Mutations at the interface of a nanobody and an Actinomycetota peptidase domain

The surface covered by the binder is made mostly of loops, with a hydrophobic patch of isoleucine, proline and valine among polar and charged side chains. It belongs to a peptidase S24/S26A/S26B/S26C domain-containing protein from Actinomycetota, and the binder is a nanobody (VHH). All structures and binding outcomes here are computed, not measured.

Target sequence: MLRSKLIKTVLQELLALALRKRKIFRVGGNSMIPVLQPDDIIFVRPDTHCSENDIVAIRHPHKKTILIKYVKAVTDDNFVELRSPKGTDSRQFGKSPMKHLVGVATFNYSQKKILTNASQAN

Starting nanobody: QLQLVESGGGLVQAGGSLRLSCTASGSTGSAGWFRQGPGKEREFVAVIGWDGRRTYYVDSVKGRFTISRDNAKNTLYLQMNSLKSEDTAVYYCAATDALNPNNTYWGKGTRVTVSS

Predicted complex (target, then binder):
């Protein structure tokens, strides 16, 4: 039963990619270990909003790079605070404007792992 | 809740070896080792994918440390060879839940002291 739900979700993610409803990113750093490994391929659903505990792709405020991090919080002034699995936090990167959001990570293709909470799965 | 228990730490002379173990109470996804030296932040050491095929190491341990896993025993290993004084730290096991990627679980740590 759980295998069939996983297979169905994998097929849905591949279809979404084929329909251009997903962007592909390669993980470049180690800050999301153990959740994401370097060189993992992940699917990101483009989005203009995110929620606490989402994994997001978001433009770095000061470099021409994409950050892949957990959302720690969304502030009232429409900024995103970021964290890693070990609990650090936006102090290395500062708060990021929501407008820099690329999207919400949905699937780790390399690990065959769903990255969304159950309530956010499509 | 997934529980992780480290073992195998101890006192060892420089150039020596230790093998750390981490036993999980259930199935895990990606799993790895972190360490925290005196006065330092916790740092990544090694990670292994759920099927044991992909591994990554911090540069300072490449060639000396080997991560492995035995999924039948829900156990993660770190073989540490050619130990140096800078390897002195508390070593933490970390793993994801097999079903929920937002759940990273941590062990309480095992102490490794490398004497010169």
């Amino acid at each position: 039963m759980l295998r069939s739900k996983l297979i169905k979700t994998v097929l849905q993610e591949l279809l979404a990619l084929a329909l251009r409803k997903r962007k592909i990113f390669r993980v470049g750093g180690n800050s999301m270990i153990p959740v994401l490994q370097p060189d993992d391929i992940i699917f990101v659903r483009p989005d203009t909003h995110c929620s606490e505990n989402d994994i997001v792709a978001i433009r770095h405020p000061h470099k021409k790079t994409i950050l892949i991090k957990y959302v720690k919080a969304v502030t009232d002034d429409n900024f995103v605070e970021l964290r890693s699995p070990k609990g650090t936090d936006s102090r290395q990167f500062g708060k990021s404007p929501m407008k820099h959001l690329v999207g919400v990570a949905t699937f780790n293709y390399s690990q065959k792992k769903i990255l969304t909470n159950a309530s956010q799965a499509n | 809740q997934l529980q992780l228990v480290e073992s195998g730490g101890g006192l060892v002379q420089a150039g020596g070896s230790l093998r750390l173990s981490c036993t999980a109470s259930g199935s895990t996804g990606s799993a790895g080792w972190f360490r925290q030296g005196p006065g330092k932040e916790r740092e990544f050491v090694a990670v292994i994918g759920w099927d044991g095929r992909r591994t990554y190491y911090v540069d300072s341990v490449k060639g000396r440390f080997t991560i492995s896993r035995d999924n039948a025993k829900n156990t993660l290993y770190l073989q540490m060879n050619s130990l140096k004084s800078e390897d002195t730290a508390v070593y933490y096991c970390a793993a994801t839940d097999a079903l929920n990627p937002n759940n990273t679980y941590w062990g309480k740590g095992t102490r490794v002291t490398v004497s010169s």

Numbering is sequential along each chain and follows no antibody scheme. Each candidate is made from, and compared with, the incumbent, the best design so far.

Glutamate in place of the binder's Trp50 appears to impair predicted binding. The tryptophan lies against target Gln111 and hydrogen bonds to its backbone, whereas the candidate has no reliable bound position. The starting interface may depend on that contact, and Trp50 stays.

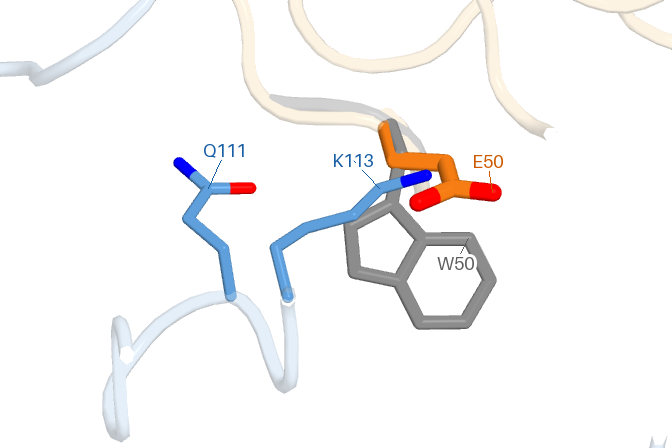
Glutamate (orange) in place of Trp50 (gray), overlaid on the earlier pose, with target Gln111 and Lys113 (blue). Only one of the repeated predictions is pictured each time, with dashes for its possible hydrogen bonds; some don't hold up in repeat predictions, and the text doesn't count them.

Checked in silico, leucine in place of Asn102 with valine in place of Thr104 looks like an upgrade. Position 102 trades a hydrogen bond to target Asn117 for packing against Ile55 and Leu115. Position 104 keeps target Pro34 but leaves Pro85, and binder Ala94 loses its contact with Pro34. Added hydrophobic burial may explain the gain, though neither mutation can be credited alone. Both carry forward.

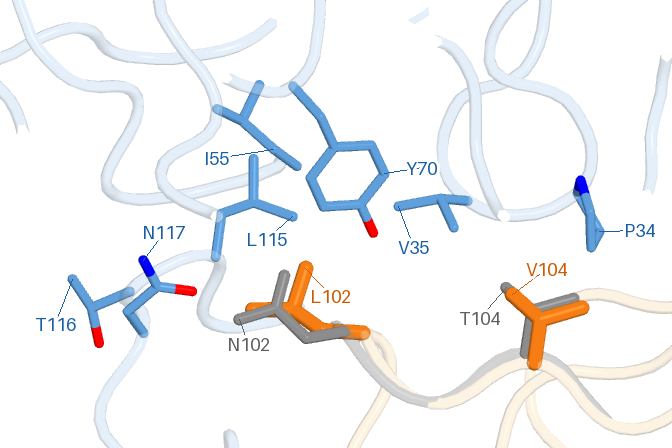
Leucine in place of Asn102 and valine in place of Thr104, with target Pro34, Ile55, Leu115 and Asn117.

Relative to the incumbent, the predicted outcome for phenylalanine in place of Tyr56 is a large loss. The tyrosine rests on target Pro38, and without its hydroxyl the binder cannot be placed confidently. Phenylalanine retains the ring, so that contact does not explain the result.

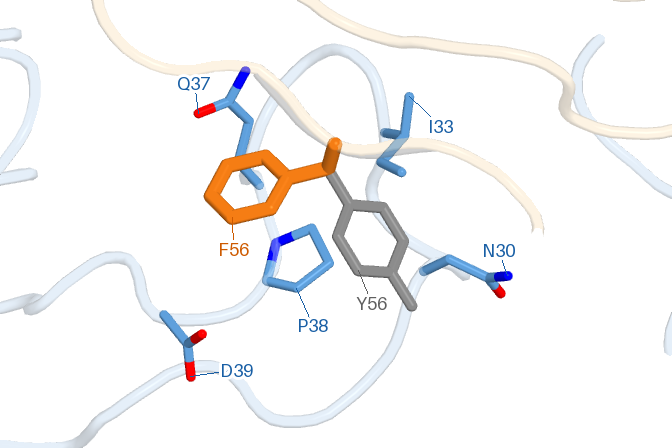
Phenylalanine in place of Tyr56, overlaid on the earlier pose, with target Gln37, Pro38 and Asp39.

The effect of tyrosine in place of Asn103 on modelled binding is positive. The asparagine only grazes target Ser119, and the tyrosine finds no stable partner, but binder Phe34 and Ala94 gain packing against target Pro34. The benefit may be indirect, through the seating of the binder. Tyr103 is kept.

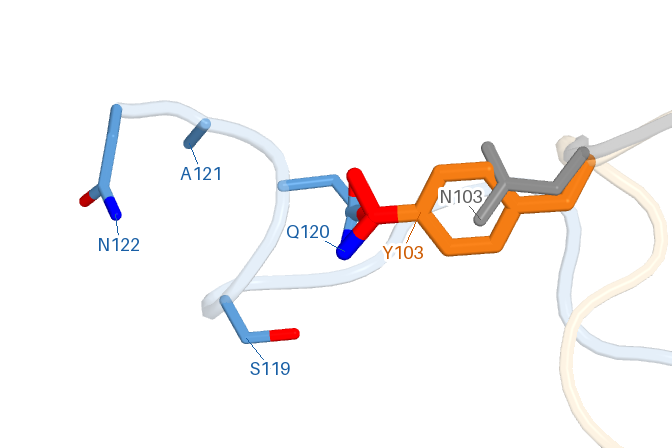
Tyrosine in place of Asn103, with target Ser119, Gln120, Ala121 and Asn122.

Alanine in place of Gly29 with asparagine in place of Tyr103 appears to impair predicted binding severely. Neither original residue holds the target steadily, yet the candidate lacks a dependable pose. Beyond undoing the previous gain, the pair may disturb a backbone shape that glycine permits.

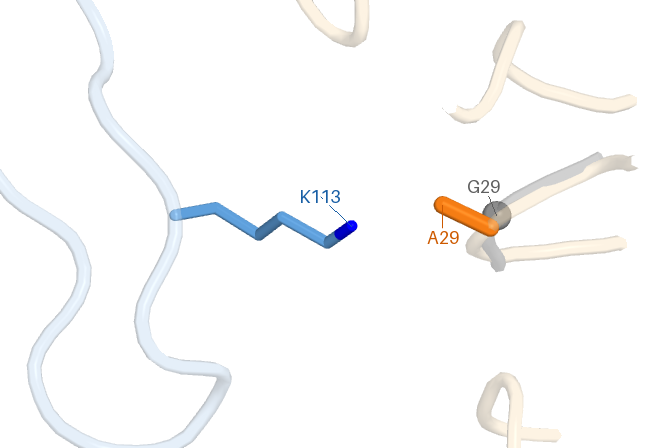
Alanine in place of Gly29, overlaid on the earlier pose, with target Lys113.

Modelled with lysine in place of Arg54, the binder looks like a downgrade. Both residues form a salt bridge with target Asp40 and a hydrogen bond to the Pro38 backbone. Lysine adds packing and a backbone hydrogen bond with target Gln37, while binder Ala94 comes away from target Pro34. The local contacts do not account for the loss, and Arg54 stays.

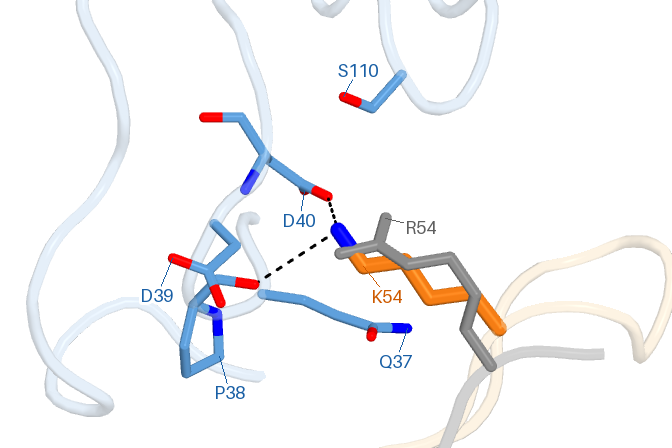
Lysine in place of Arg54, with target Gln37, Pro38 and Asp40.

The computed outcome for alanine in place of Ser30 with aspartate in place of Leu102 is a large loss. In the incumbent, Ser30 touches target Pro34 and hydrogen bonds to Gln111, while Leu102 lies against target Ile55, Leu115 and Thr116 and bonds to Tyr70 through its backbone. No convincing complex emerges. Removing the hydroxyl or setting a charge among hydrophobic residues could each be responsible.

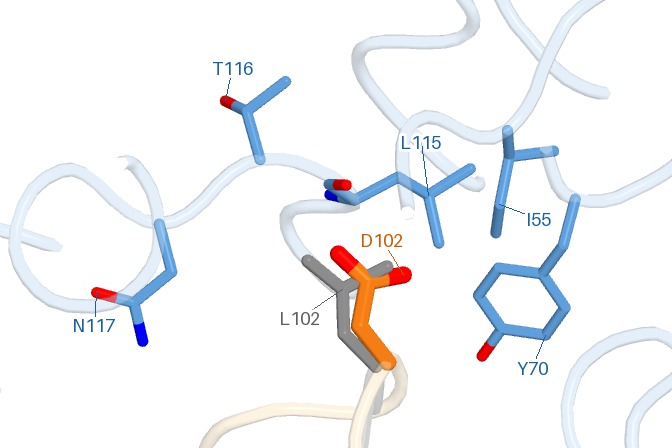
Aspartate in place of Leu102, overlaid on the earlier pose, with target Ile55, Tyr70 and Leu115.

The predicted effect of glutamate in place of Trp50 with asparagine in place of Tyr103 is strongly negative. Trp50 now only brushes target Gln111 and Lys113, and Tyr103 has no persistent contact. The candidate's placement nevertheless becomes uncertain, which such light contacts do not explain.

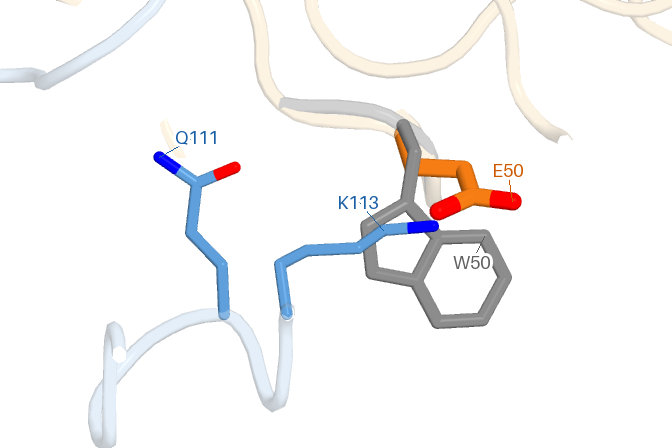
Glutamate in place of Trp50, overlaid on the earlier pose, with target Gln111 and Lys113.

Asparagine in place of Thr96 with threonine in place of Tyr103 appears to weaken modelled binding greatly. Thr96 sits against target Pro34 and Val35, a nonpolar surface that probably suits an amide poorly. The candidate has no reliable pose, and that cost cannot be separated from the removal of Tyr103.

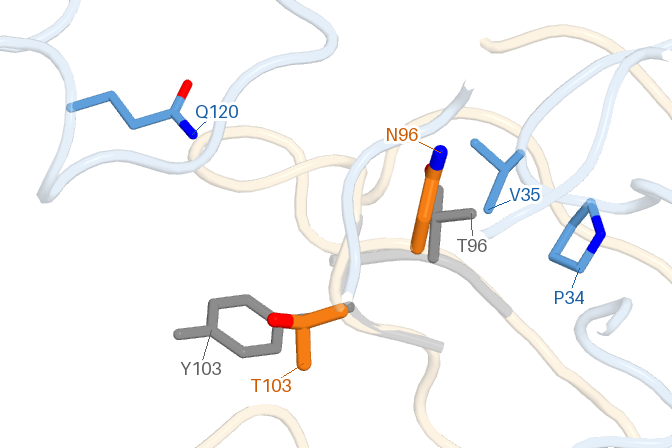
Asparagine in place of Thr96 and threonine in place of Tyr103, with target Pro34, Val35 and Gln120.

Assessed computationally, isoleucine in place of Thr96 looks like a downgrade. Both side chains pack against target Pro34 and Val35, so the extra hydrophobic bulk reaches no new partner. The site may favor threonine's smaller size, although the contacts do not establish this.

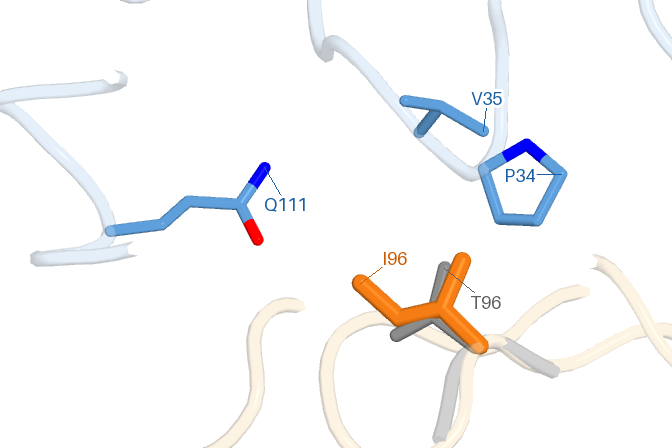
Isoleucine in place of Thr96, with target Pro34, Val35 and Gln111.

Against the incumbent, the expected outcome for tyrosine in place of Arg54 with serine in place of Ala98 is a large loss. Arg54 bonds to target Asp40 and the Pro38 backbone, and the backbone of Ala98 bonds to target Lys113. The candidate's bound position is unresolved. Tyrosine cannot form the salt bridge, a plausible cause, but the serine may also contribute.

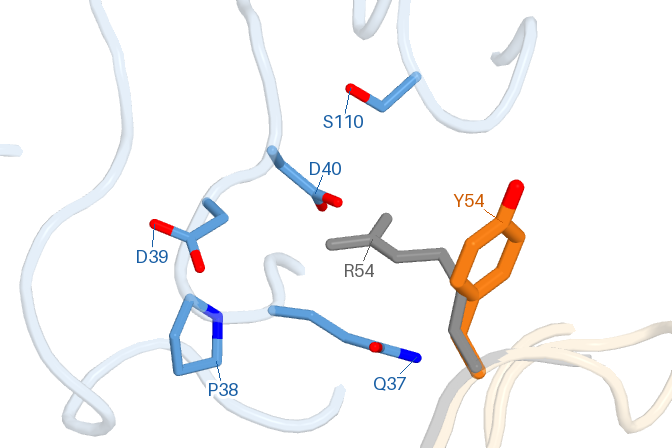
Tyrosine in place of Arg54, overlaid on the earlier pose, with target Pro38 and Asp40.

On the current incumbent, the predicted effect of glutamate in place of Trp50 alone is positive. A marginal tryptophan contact gives way to a salt bridge with target Lys113, and binder Ser30 exchanges its hydrogen bond to target Gln111 for one to the Pro34 backbone. Glu50 carries forward. Both earlier candidates with this glutamate have Asn103, and one differs from this candidate nowhere else, so the benefit seems to depend on Tyr103.

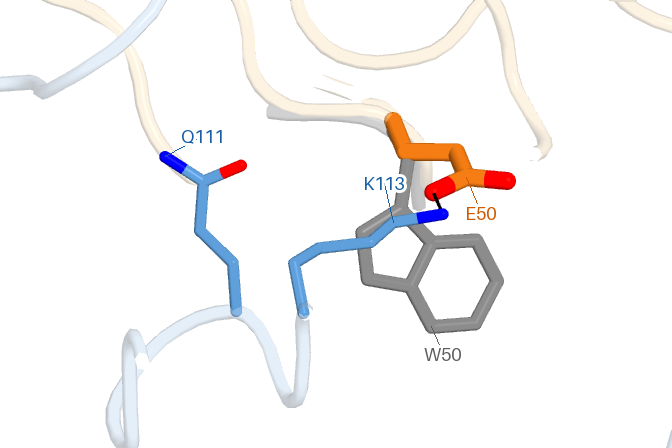
Glutamate in place of Trp50, with target Gln111 and Lys113.

Glutamate in place of Arg54 with arginine in place of Tyr105 appears to impair computed binding severely. Tyr105 has no regular partner, whereas Arg54 pairs with target Asp40 and bonds to the Pro38 backbone. The candidate cannot be positioned reliably. Repulsion between the new glutamate and Asp40 is a reasonable inference, though neither mutation is tested alone.

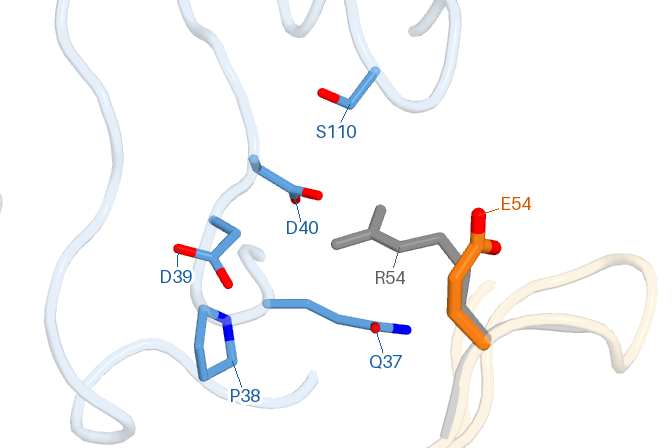
Glutamate in place of Arg54, overlaid on the earlier pose, with target Pro38, Asp39 and Asp40.

In silico, tyrosine in place of Ala31 with tryptophan in place of Tyr56 looks like a downgrade. Ala31 skims target Pro34, and its replacement makes no lasting contact. Tryptophan keeps the packing against target Pro38, bonds to its backbone and reaches Gln37, but binder Ser30 loses its hydrogen bond to target Pro34. The added bulk may unsettle the neighboring fit.

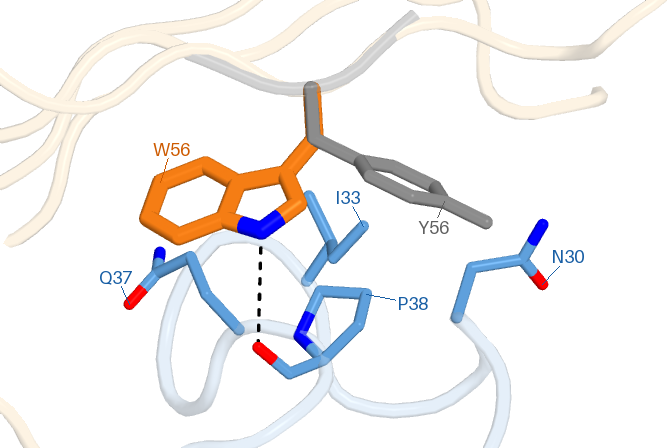
Tryptophan in place of Tyr56, with target Asn30, Ile33, Gln37 and Pro38.

The modelled outcome for histidine in place of Thr96 is a loss. Threonine's packing against target Pro34 and Val35 dwindles to glancing contact with those residues and Gln111. Binder Ser30 shifts its hydrogen bond from target Pro34 to Gln111, and binder Val104 regains target Pro85. As with isoleucine, a larger side chain seems to fit less well.

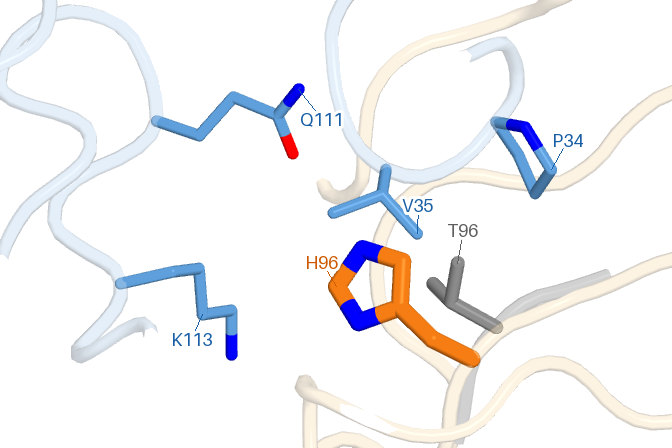
Histidine in place of Thr96, with target Pro34, Val35 and Gln111.

The effect of phenylalanine in place of Leu102 on predicted binding is roughly neutral. The new residue keeps target Ile55 and Leu115 and adds Asn117, Ala118 and Ala121, but gives up the packing and backbone hydrogen bond with Tyr70. Elsewhere, binder Phe34 and Arg42 gain contacts with target Thr88 and Gly87, respectively. Binder Trp106 trades packing against target Lys86 for a bond to its backbone, and binder Glu41 loses a salt bridge with target Arg91. These changes may cancel, and Leu102 stays.

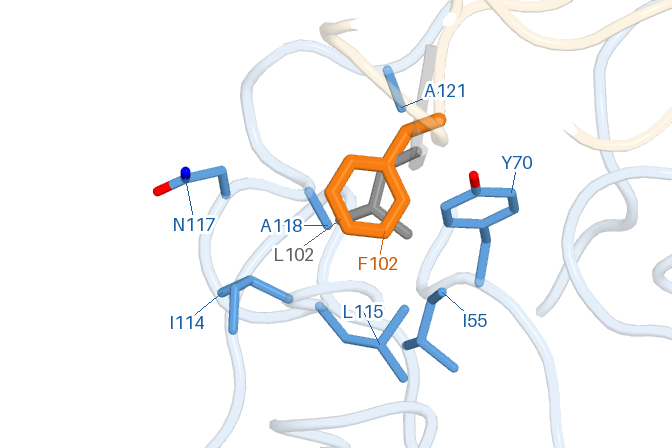
Phenylalanine in place of Leu102, with target Ile55, Tyr70, Leu115 and Asn117.

Isoleucine in place of Ser30 appears to reduce predicted binding sharply. The serine fits against target Pro34 and hydrogen bonds to its backbone and to Gln37. Isoleucine is bulkier and has no hydroxyl, and either difference could explain why the candidate lacks a trustworthy pose.

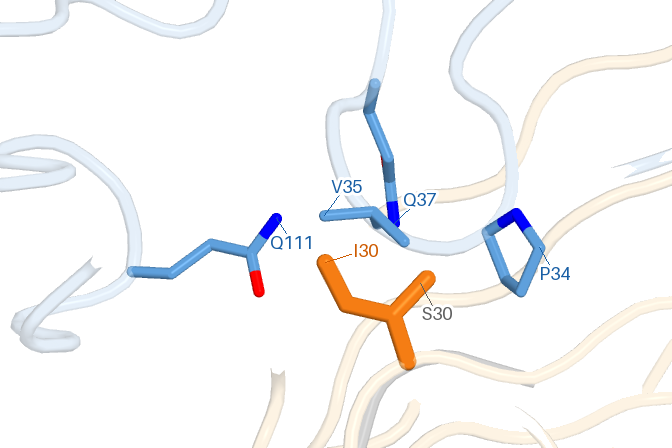
Isoleucine in place of Ser30, overlaid on the earlier pose, with target Pro34, Gln37 and Gln111.

Checked computationally, arginine in place of Gly49 with proline in place of Leu102 looks like an upgrade. Where glycine scarcely reaches target Gln37, arginine forms a salt bridge with Asp40 and bonds to the Ser110 backbone. Binder Arg54 releases target Asp40 and Pro38, while the backbone of binder Ile48 gains a bond to target Gln37. Proline retains the contact with target Leu115 and the backbone bond to Tyr70, but no longer packs against Ile55 or Tyr70. The new charge pairing, a stiffer loop or both may help, and the two mutations carry forward.

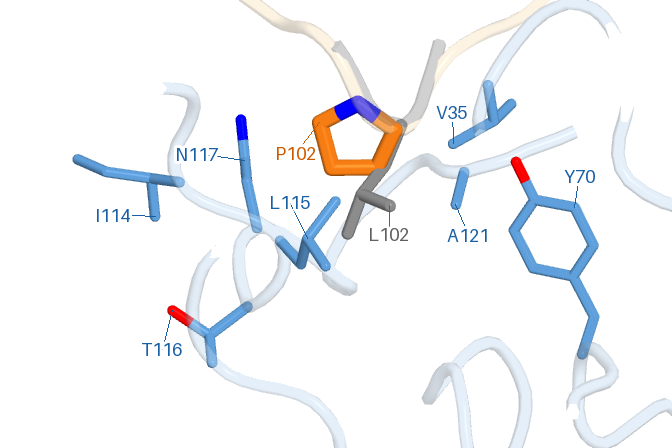
Proline in place of Leu102, with target Tyr70, Ile114 and Leu115.

Relative to this incumbent, the predicted outcome for lysine in place of Glu50 with serine in place of Asn100 is a loss. The salt bridge to target Lys113 disappears, and the new lysine finds no partner. Position 100, previously without steady contact, only grazes target Lys113 and Ile114. Binder Ile48 and Pro101 lose their respective contacts with target Gln37 and Lys113, while binder Tyr56, Asp97 and Pro102 gain contacts with Gln37, Lys113 and Ile55. Charge reversal beside Lys113 is the likelier cause, though it is not isolated, and neither mutation is kept.

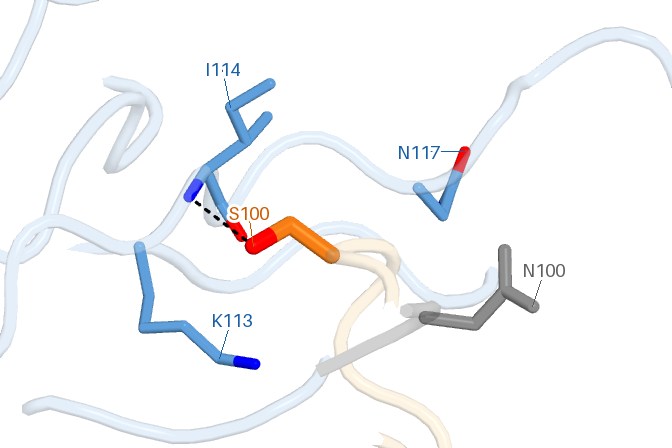
Serine in place of Asn100, with target Lys113, Ile114 and Asn117.

The best design overall carries Arg49, Glu50, Pro102, Tyr103 and Val104. It is predicted to bind far better than the starting nanobody, and its interface is modelled with confidence.

Final nanobody: QLQLVESGGGLVQAGGSLRLSCTASGSTGSAGWFRQGPGKEREFVAVIREDGRRTYYVDSVKGRFTISRDNAKNTLYLQMNSLKSEDTAVYYCAATDALNPPYVYWGKGTRVTVSS

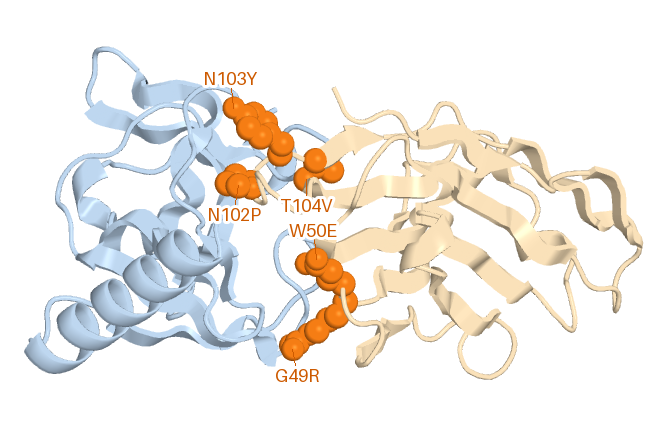
The whole final complex, with the target pale blue, the binder pale orange and side chains that differ from the start as orange spheres.

The predictions favor a binder that closely covers target Ile33, Pro34 and Val35. Binder Phe34, Phe44, Val47, Ala94, Thr96 and Val104 provide that largely nonpolar cover. Small hydroxyl-bearing residues fare best among those tried at positions 30 and 96, serine and threonine respectively, and tyrosine is preferred at 56, against target Pro38. Binder Glu41, Arg42 and Trp106 engage target Arg91 and Lys86, although no candidate tests them.

Around this patch, the predictions favor complementary charges, with an arginine facing target Asp40, supplied by position 49 in the best design, and glutamate at 50 facing target Lys113. That glutamate helps only in designs with Tyr103, which in the final model packs against target Gln120 and Ala121 and bonds to the Gln120 backbone. Position 102 accommodates nonpolar leucine, phenylalanine or proline beside target Leu115.

The predictions disfavor larger side chains at binder positions 30 and 96, phenylalanine at 56, and lysine in place of the arginine paired with target Asp40. With less certainty, because the mutations come in pairs, they also disfavor aspartate at 102, alanine at 29, and like charges opposite target Asp40 or Lys113. Every candidate that gives up Tyr103 is predicted to bind far worse.